Nanobody mutations against CbiT from Limosilactobacillus reuteri

The nanobody covered a surface of strands and adjoining loops where exposed hydrophobic side chains lay beside several lysines and arginines. That surface belonged to the CbiT subunit of precorrin-6Y C5,15-methyltransferase (decarboxylating) from Limosilactobacillus reuteri. All structures and binding outcomes here were computed predictions, untested by experiment.

Target sequence: MRDDEFLRNKVPMTKSEVRAISIDKLELNDKNTFLDIGAGTGSISIQAAREFPNLNVTAIEMNNAGIDIIKQNINKFNLHNINLIKGIAPQDIPNQKYDAIFVGGSGAQLDGIVKFASTHLNVNGTIVLNFILFENAMQVEKLLTSAGFKEIEMVEVGVLRWHQLGKGHFFKPNNPTIIVNAKK

Starting nanobody sequence: QVQLQESGGGLVQPGGSLRLSCAASGFTISNSLMSWVRQAPGEGREWVSVINVYTGITLYVDSVKGRFTIARDNVKNTLYLLMDSLKSDDTAVYYCAKIVDSDDDDDVVYWGQGTQVTVSS

Predicted starting complex, target first:
């Protein structure tokens, strides 16, 4: 999906390139249950729900602005496979197993979220986490290793978007995103 | 509110040097995408240099590479353009700009009021 297909407010959104890579690393084909932690604008949940109509998506977000824009986009795209929860991870997450987990904005609760994932991911389930800060990505790599996750990978994705400013163009050097993925 | 105030322009001879300053208020430059843009008489605006202040990535238009340096002081919340080996073709109004990362068709750009640089023999 293009970024301009979403209804927007001032809540930051995962950009299309990073979102596409993140969804690919989730390996959602033939999966049944997907959890989006710190859903923000909901772009990951919405794109996953559209691309995989049989996927049951649970999106958890604590901020009212995020909840509001996710509801608007669910209605815009006429989606019926997203369960939206206003709450705090991990304590407000439904106590069930998941086939895949995305983490977009956990902040200070990474330890609790990795512990939740280690006990609530099905065998061969996937986890994908996005970070701006390298220190947080290194912390989660250690947590994933200690929890027995396999196939831990990390990439830094820098998108330089073709942009016109005045009569010239340049590749706009946006802030990079670090994508960490692993399997149960 | 975002505000940008340029200074340091003036009249200089070819081969001379100037340092432009852009004092920023209403935001911190340390996480921003910042630019210098110039407009010569009777011409459109032309980007000169871009910096992602967070990553340190810098870009220059080919006509100024090796002569101009974009720099910042995060403590003073100030952007600089160090201009060396100035040529008559560098004569323009120089604008400081903040580029907001947006998914809209129209990226939001905040502009300063500009400072005149005149290179004349």

Numbering ran sequentially along each chain, with no antibody scheme. At the start, the binder's framework residues V37, W47 and W111 gathered around target L165, CDR1 and CDR2 met the stretch from target F170 to P176, and the acidic CDR3 faced target R8, K15 and K172. Each mutant was made from and compared with the best design so far, called the parent.

Mutant 1. V100Q changed a CDR3 valine that had no consistent contact with the target. The variant was predicted to bind far worse and was dropped. It could not be placed reliably on the target, and the valine's contacts offered no explanation, although an effect on the shape of CDR3 was possible.

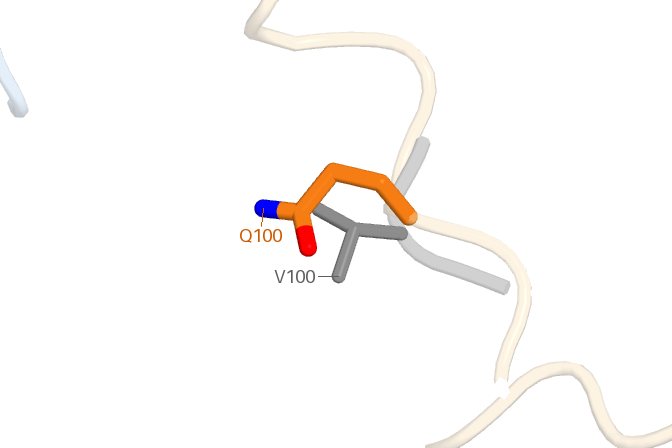
V100Q in close-up, with the old side chain gray and the new one orange; target residues, blue elsewhere, were too distant to draw. Here and below, any dashes link polar atoms that lie close in one sampled model; the discussion ignores those that don't recur across predictions.

Mutant 2. L33Q put a polar amide in place of a CDR1 leucine that rested against target K172 and P173. Predicted affinity fell sharply, and the parent was kept. No dependable bound arrangement emerged. The proline ring and the hydrocarbon stem of the lysine probably favored a nonpolar neighbor, since burying an amide without hydrogen-bond partners is costly.

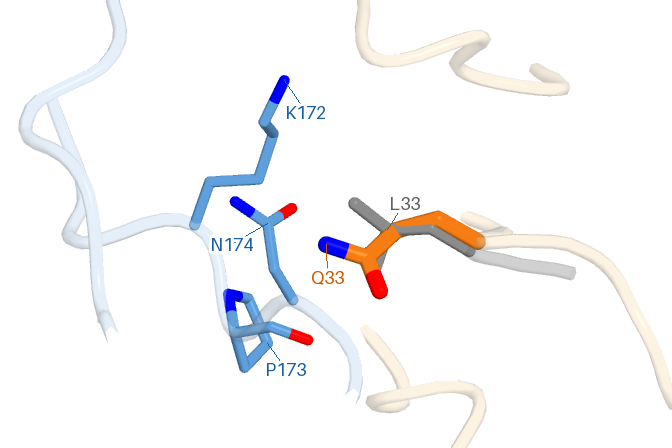
L33Q laid onto the parent's pose, beside target K172, P173 and N174.

Mutant 3. D103Q neutralized a CDR3 aspartate that lay against target R8 and formed salt bridges with R8 and K15. Under this mutation the interface was expected to become much weaker, so it was set aside. The mutant's position on the target was uncertain. Losing the charge may have removed an anchor that CDR3 needed in its starting arrangement.

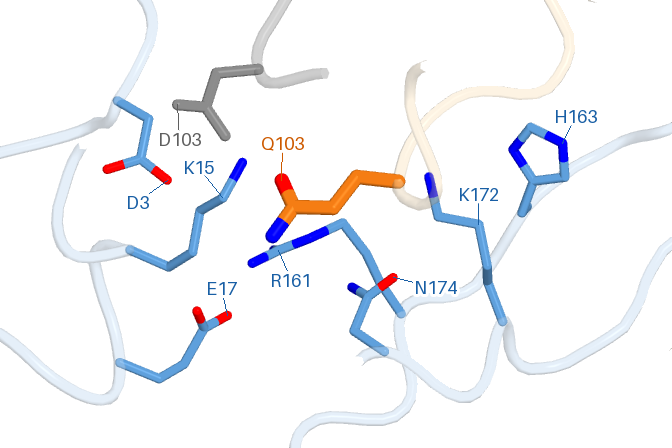
D103Q laid onto the parent's pose, with target residues including K15, R161, H163 and K172.

Mutant 4. L33I exchanged the CDR1 leucine on target K172 and P173 for its isomer. The modelled interaction gained strength, and this mutant became the parent. I33 still touched K172, but neither it nor binder L59 now touched P173, so added contacts did not explain the gain. Taken with L33Q, the result suggested a preference for a hydrophobic side chain here, with branching near the backbone perhaps giving a better fit.

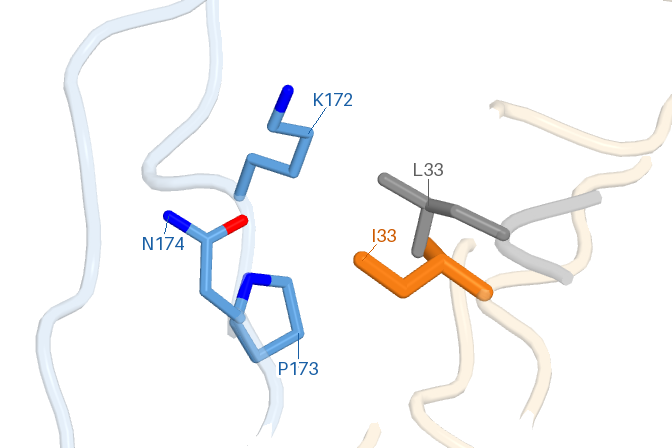
L33I next to target K172, P173 and N174.

Mutant 5. D103M replaced the CDR3 aspartate, which in this parent lay against target M13 and K15 and made hydrogen bonds to the M13 backbone and, through its own backbone, to target R8. The methionine form was predicted to grip about as tightly and was not carried forward. M103 kept the backbone bond to R8 and the contact with K15. D103 had no salt bridge to lose in this parent, which might explain the contrast with D103Q, although both the parent and the replacement differed.

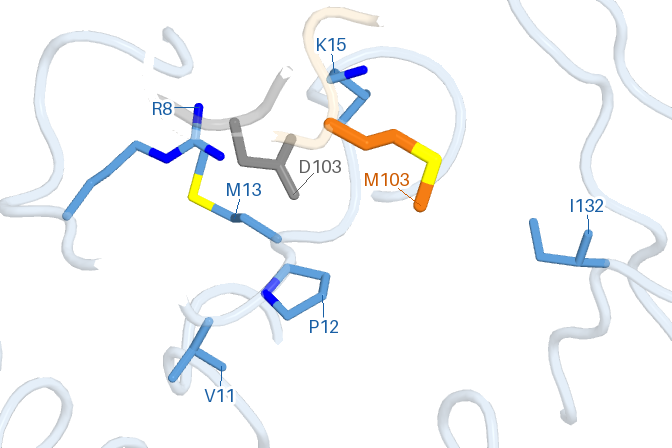
D103M among target R8, V11, P12, M13, K15 and I132.

Mutant 6. N52L altered a CDR2 asparagine that sat against target P173 and hydrogen-bonded to its backbone and to target N175. This variant was dropped, with far worse predicted binding. No trustworthy complex was obtained. Leucine is close to asparagine in size but has no side-chain donor or acceptor, which pointed to the amide's hydrogen bonds as the likely loss.

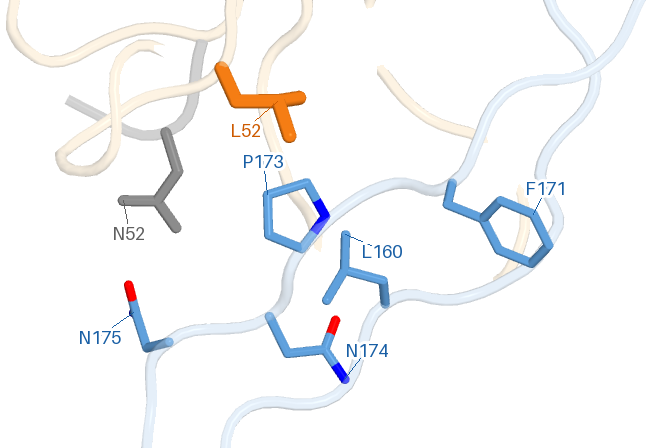
N52L with target L160, F171, P173, N174 and N175.

Mutant 7. D101G removed the side chain of a CDR3 aspartate that formed a salt bridge with target K172 and touched target N174. Computed affinity was greatly reduced, and D101 stayed. The model gave no reliable placement. Glycine would both remove the charge and loosen the loop backbone, and either effect could have contributed.

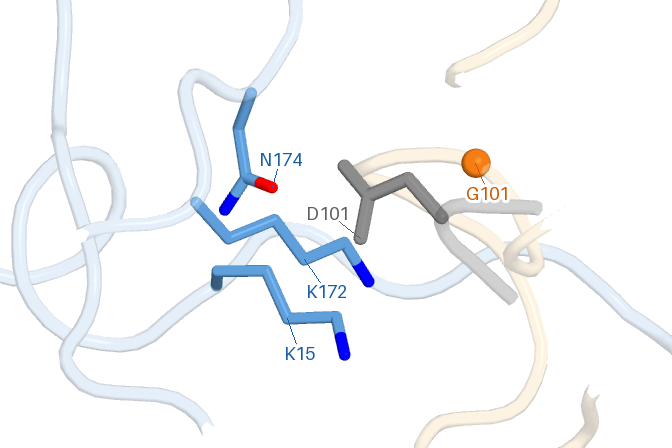
D101G near target K15, K172 and N174.

Mutant 8. S102D added another acid to CDR3, at a serine that only grazed target K15. The predicted interface became stronger, and the mutation joined L33I in the parent. D102 formed salt bridges with target R161 and K172, lay against R161 and N174, and hydrogen-bonded to N174 through both backbone and side chain. Nearby, the backbone of binder V100 gained a bond to K172, and binder D103 now bonded to the main chain of target K15 and used its own backbone to reach that of M13. Binder D107 let go of target H163. The carboxylate probably suited the space between two basic side chains and helped seat the surrounding loop.

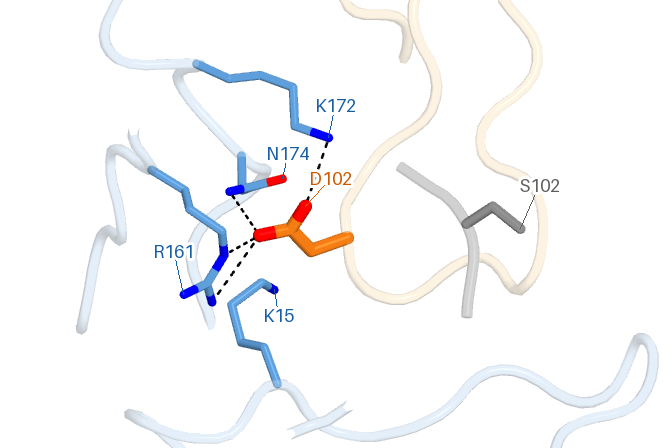
S102D with target K15, R161, K172 and N174, the old binder laid onto the new pose.

Mutant 9. N52Y and V109D were made together. N52 in CDR2 hydrogen-bonded to target P173 and N175, while V109 in CDR3 leaned on target L165. The modelled interaction lost much of its strength, and neither mutation was kept. The complex was too uncertain to yield contacts. Tyrosine may have crowded the asparagine's site, and aspartate would have brought a charge against a hydrophobic leucine, but their effects could not be separated.

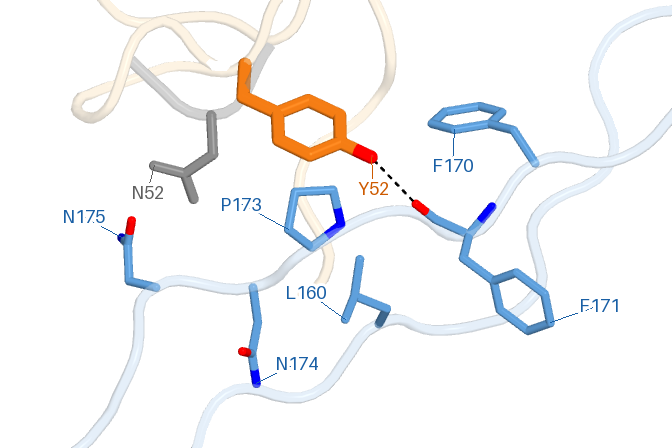
N52Y with target L160, F170, F171, P173, N174 and N175.

Mutant 10. N52I placed a branched hydrocarbon where the CDR2 asparagine bonded to the backbone of target P173 and to N175. This form was predicted to hold the target far less tightly and was discarded. It had no convincing bound position. Isoleucine, like leucine, presumably could not make up for the missing hydrogen bonds by nonpolar contact with the proline.

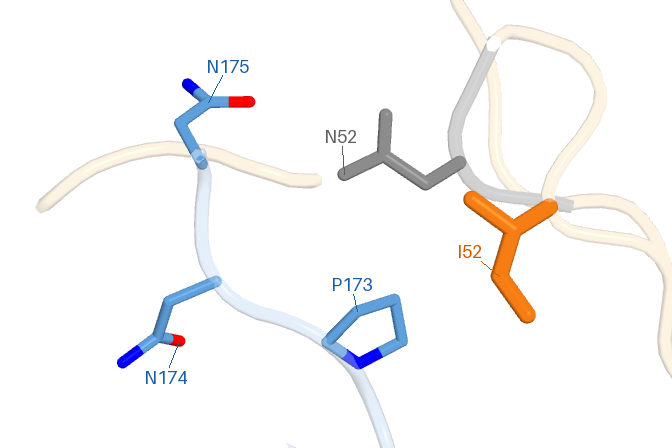
N52I beside target P173, N174 and N175.

Mutant 11. D101E lengthened a CDR3 aspartate that now paired with target K15, touched N174 and hydrogen-bonded to the N175 backbone. The variant was predicted to bind worse and was dropped. E101 only brushed K15 and N174. Binder V100 lost its backbone bond to target K172, and binder D102 lost its packing against target R161 and its backbone bond to N174. Because the charge was unchanged, the extra methylene seemed to have disturbed the fit of this part of the loop.

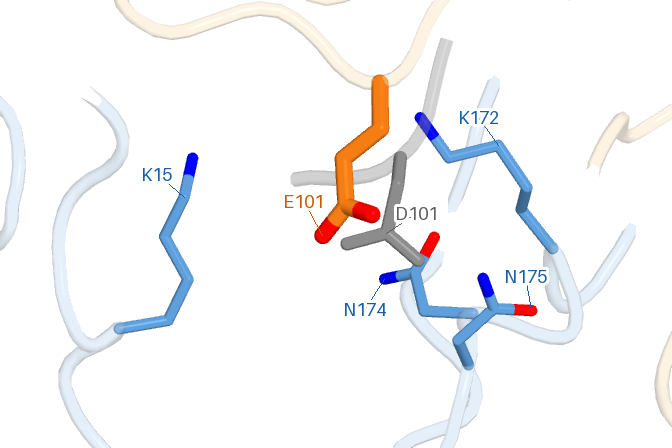
D101E with target K15, K172, N174 and N175.

Mutant 12. D105Q took the charge from a CDR3 aspartate that lay against target R8 and N9, with a salt bridge to R8 and a hydrogen bond to the N9 backbone. Predicted affinity was essentially unchanged, and the parent was retained. Q105 made only glancing contact with R8, and binder D103 no longer rested on target M13. The lost contacts apparently added little, perhaps because water competed well for the polar groups involved.

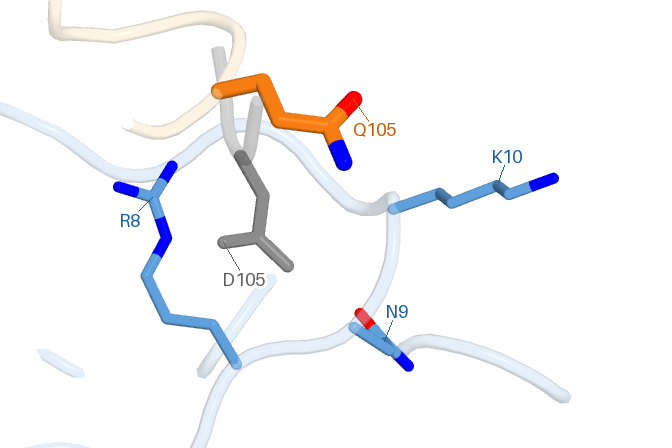
D105Q alongside target R8, N9 and K10.

Mutant 13. N52L was made again, now in the parent carrying S102D, where the asparagine still bonded to target P173 and N175. The interface was computed to become much weaker, and N52 remained. Once more the binder could not be positioned with confidence. The additional CDR3 contacts did not appear to compensate for losing the CDR2 amide.

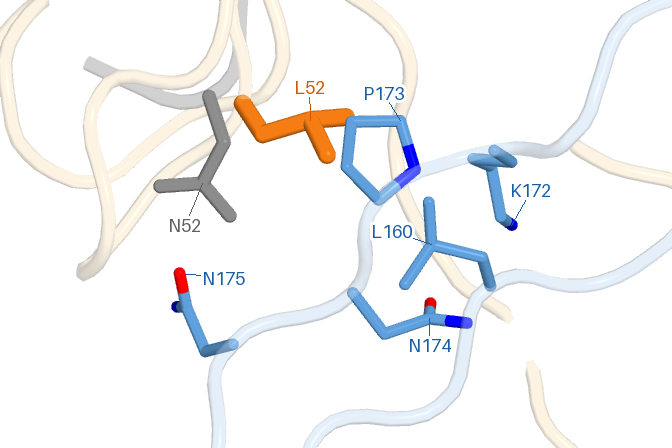
N52L laid onto the parent's pose, near target L160, K172, P173, N174 and N175.

Mutant 14. D101I substituted a hydrophobic side chain for the CDR3 aspartate that engaged target K15, N174 and the N175 backbone. The predicted interaction was far weaker than the parent's, and the mutant was set aside. No reliable complex was available to inspect. Together with glycine and glutamate, isoleucine suggested that this position needed both negative charge and short reach, with the loss of charge costing more.

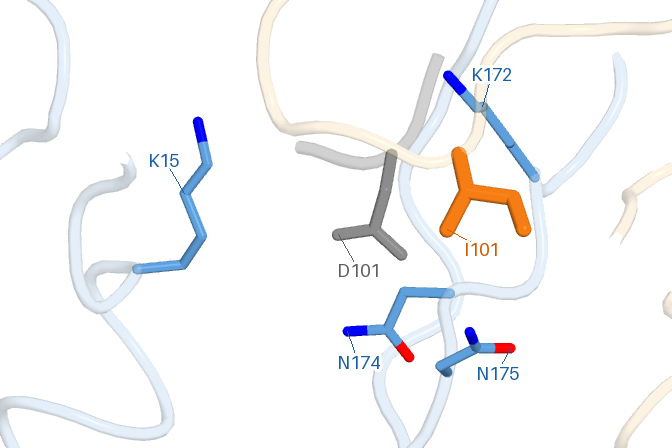
D101I near target K15, K172, N174 and N175.

Mutant 15. Y54R and V100Q were combined. Y54 in CDR2 rested on target P176, and V100 in CDR3 bonded through its backbone to target K172. This form was predicted to grip more tightly and became the parent. R54 lay against target I132 and P176 and hydrogen-bonded to the backbone of each, as suits a long side chain tipped with donors. Q100 kept the bond to K172. The new contacts made R54 a plausible contributor, but neither mutation was tested alone in this parent, so neither could take the credit. V100Q had fared very badly in the starting design, which suggested that its effect depended on the residues accompanying it.

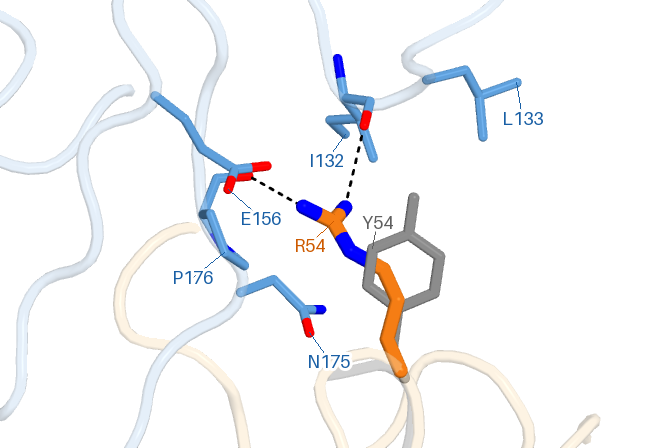
Y54R with target I132, L133, E156, N175 and P176.

Mutant 16. D102S restored serine in place of the CDR3 aspartate that bridged target R161 and K172, touched K15 and hydrogen-bonded to N174. The variant was predicted to bind far worse and was dropped. S102 had no lasting contact with the target. Hydrogen bonds also disappeared between binder R54, Q100 and D101 and target P176, K172 and N175, respectively. Binder D104 came against target R8 and binder D107 against target H163, without offsetting the loss. The reversal supported the inference that D102 held neighboring parts of the interface in place.

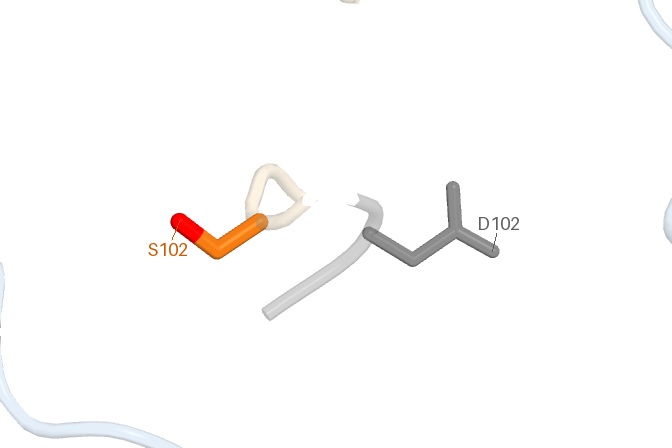
D102S with the old binder laid onto the new pose and no target residue near enough to draw.

The best design overall was mutant 15, which carried L33I, Y54R, V100Q and S102D. It was predicted to bind far better than the starting nanobody, and its interface was modelled with confidence.

Final nanobody sequence: QVQLQESGGGLVQPGGSLRLSCAASGFTISNSIMSWVRQAPGEGREWVSVINVRTGITLYVDSVKGRFTIARDNVKNTLYLLMDSLKSDDTAVYYCAKIQDDDDDDDVVYWGQGTQVTVSS

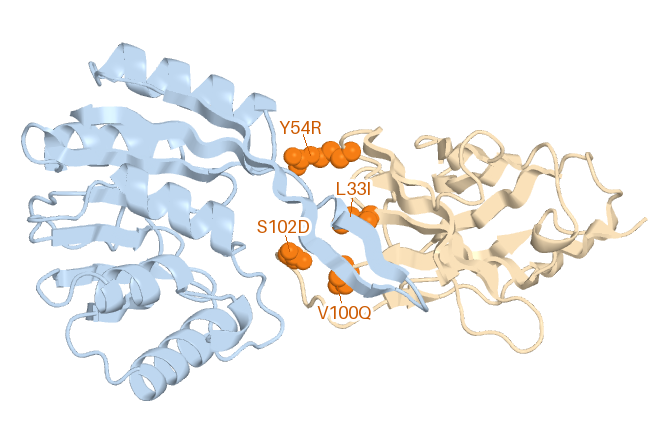
The whole final complex, with the target pale blue, the binder pale orange and the side chains that differed from the start as orange spheres.

On this target, the predictions favored short acidic side chains at binder positions 101 and 102, facing target K15, R161 and K172 and bonding to N174 and N175. They also favored asparagine at 52, for hydrogen bonds along target P173 to N175, and a hydrophobic residue at 33 against target K172 and P173, with isoleucine the best of those tried. Arginine at 54 and glutamine at 100 were supported only as a pair. Binder V37, W47, I99, V109 and W111 enclosed target L165, while W47, V50 and L59 covered target F170. That chemistry argued for keeping them nonpolar, although none was mutated alone.

The predictions disfavored hydrophobic replacements at binder position 52, glutamine at 33, a longer or uncharged residue at 101, and serine at 102. Position 105 accepted glutamine despite its modelled salt bridge. Position 103 accepted methionine in one parent but not glutamine in another, and because D103 paired with target K15 in the final model, aspartate remained the safer choice there.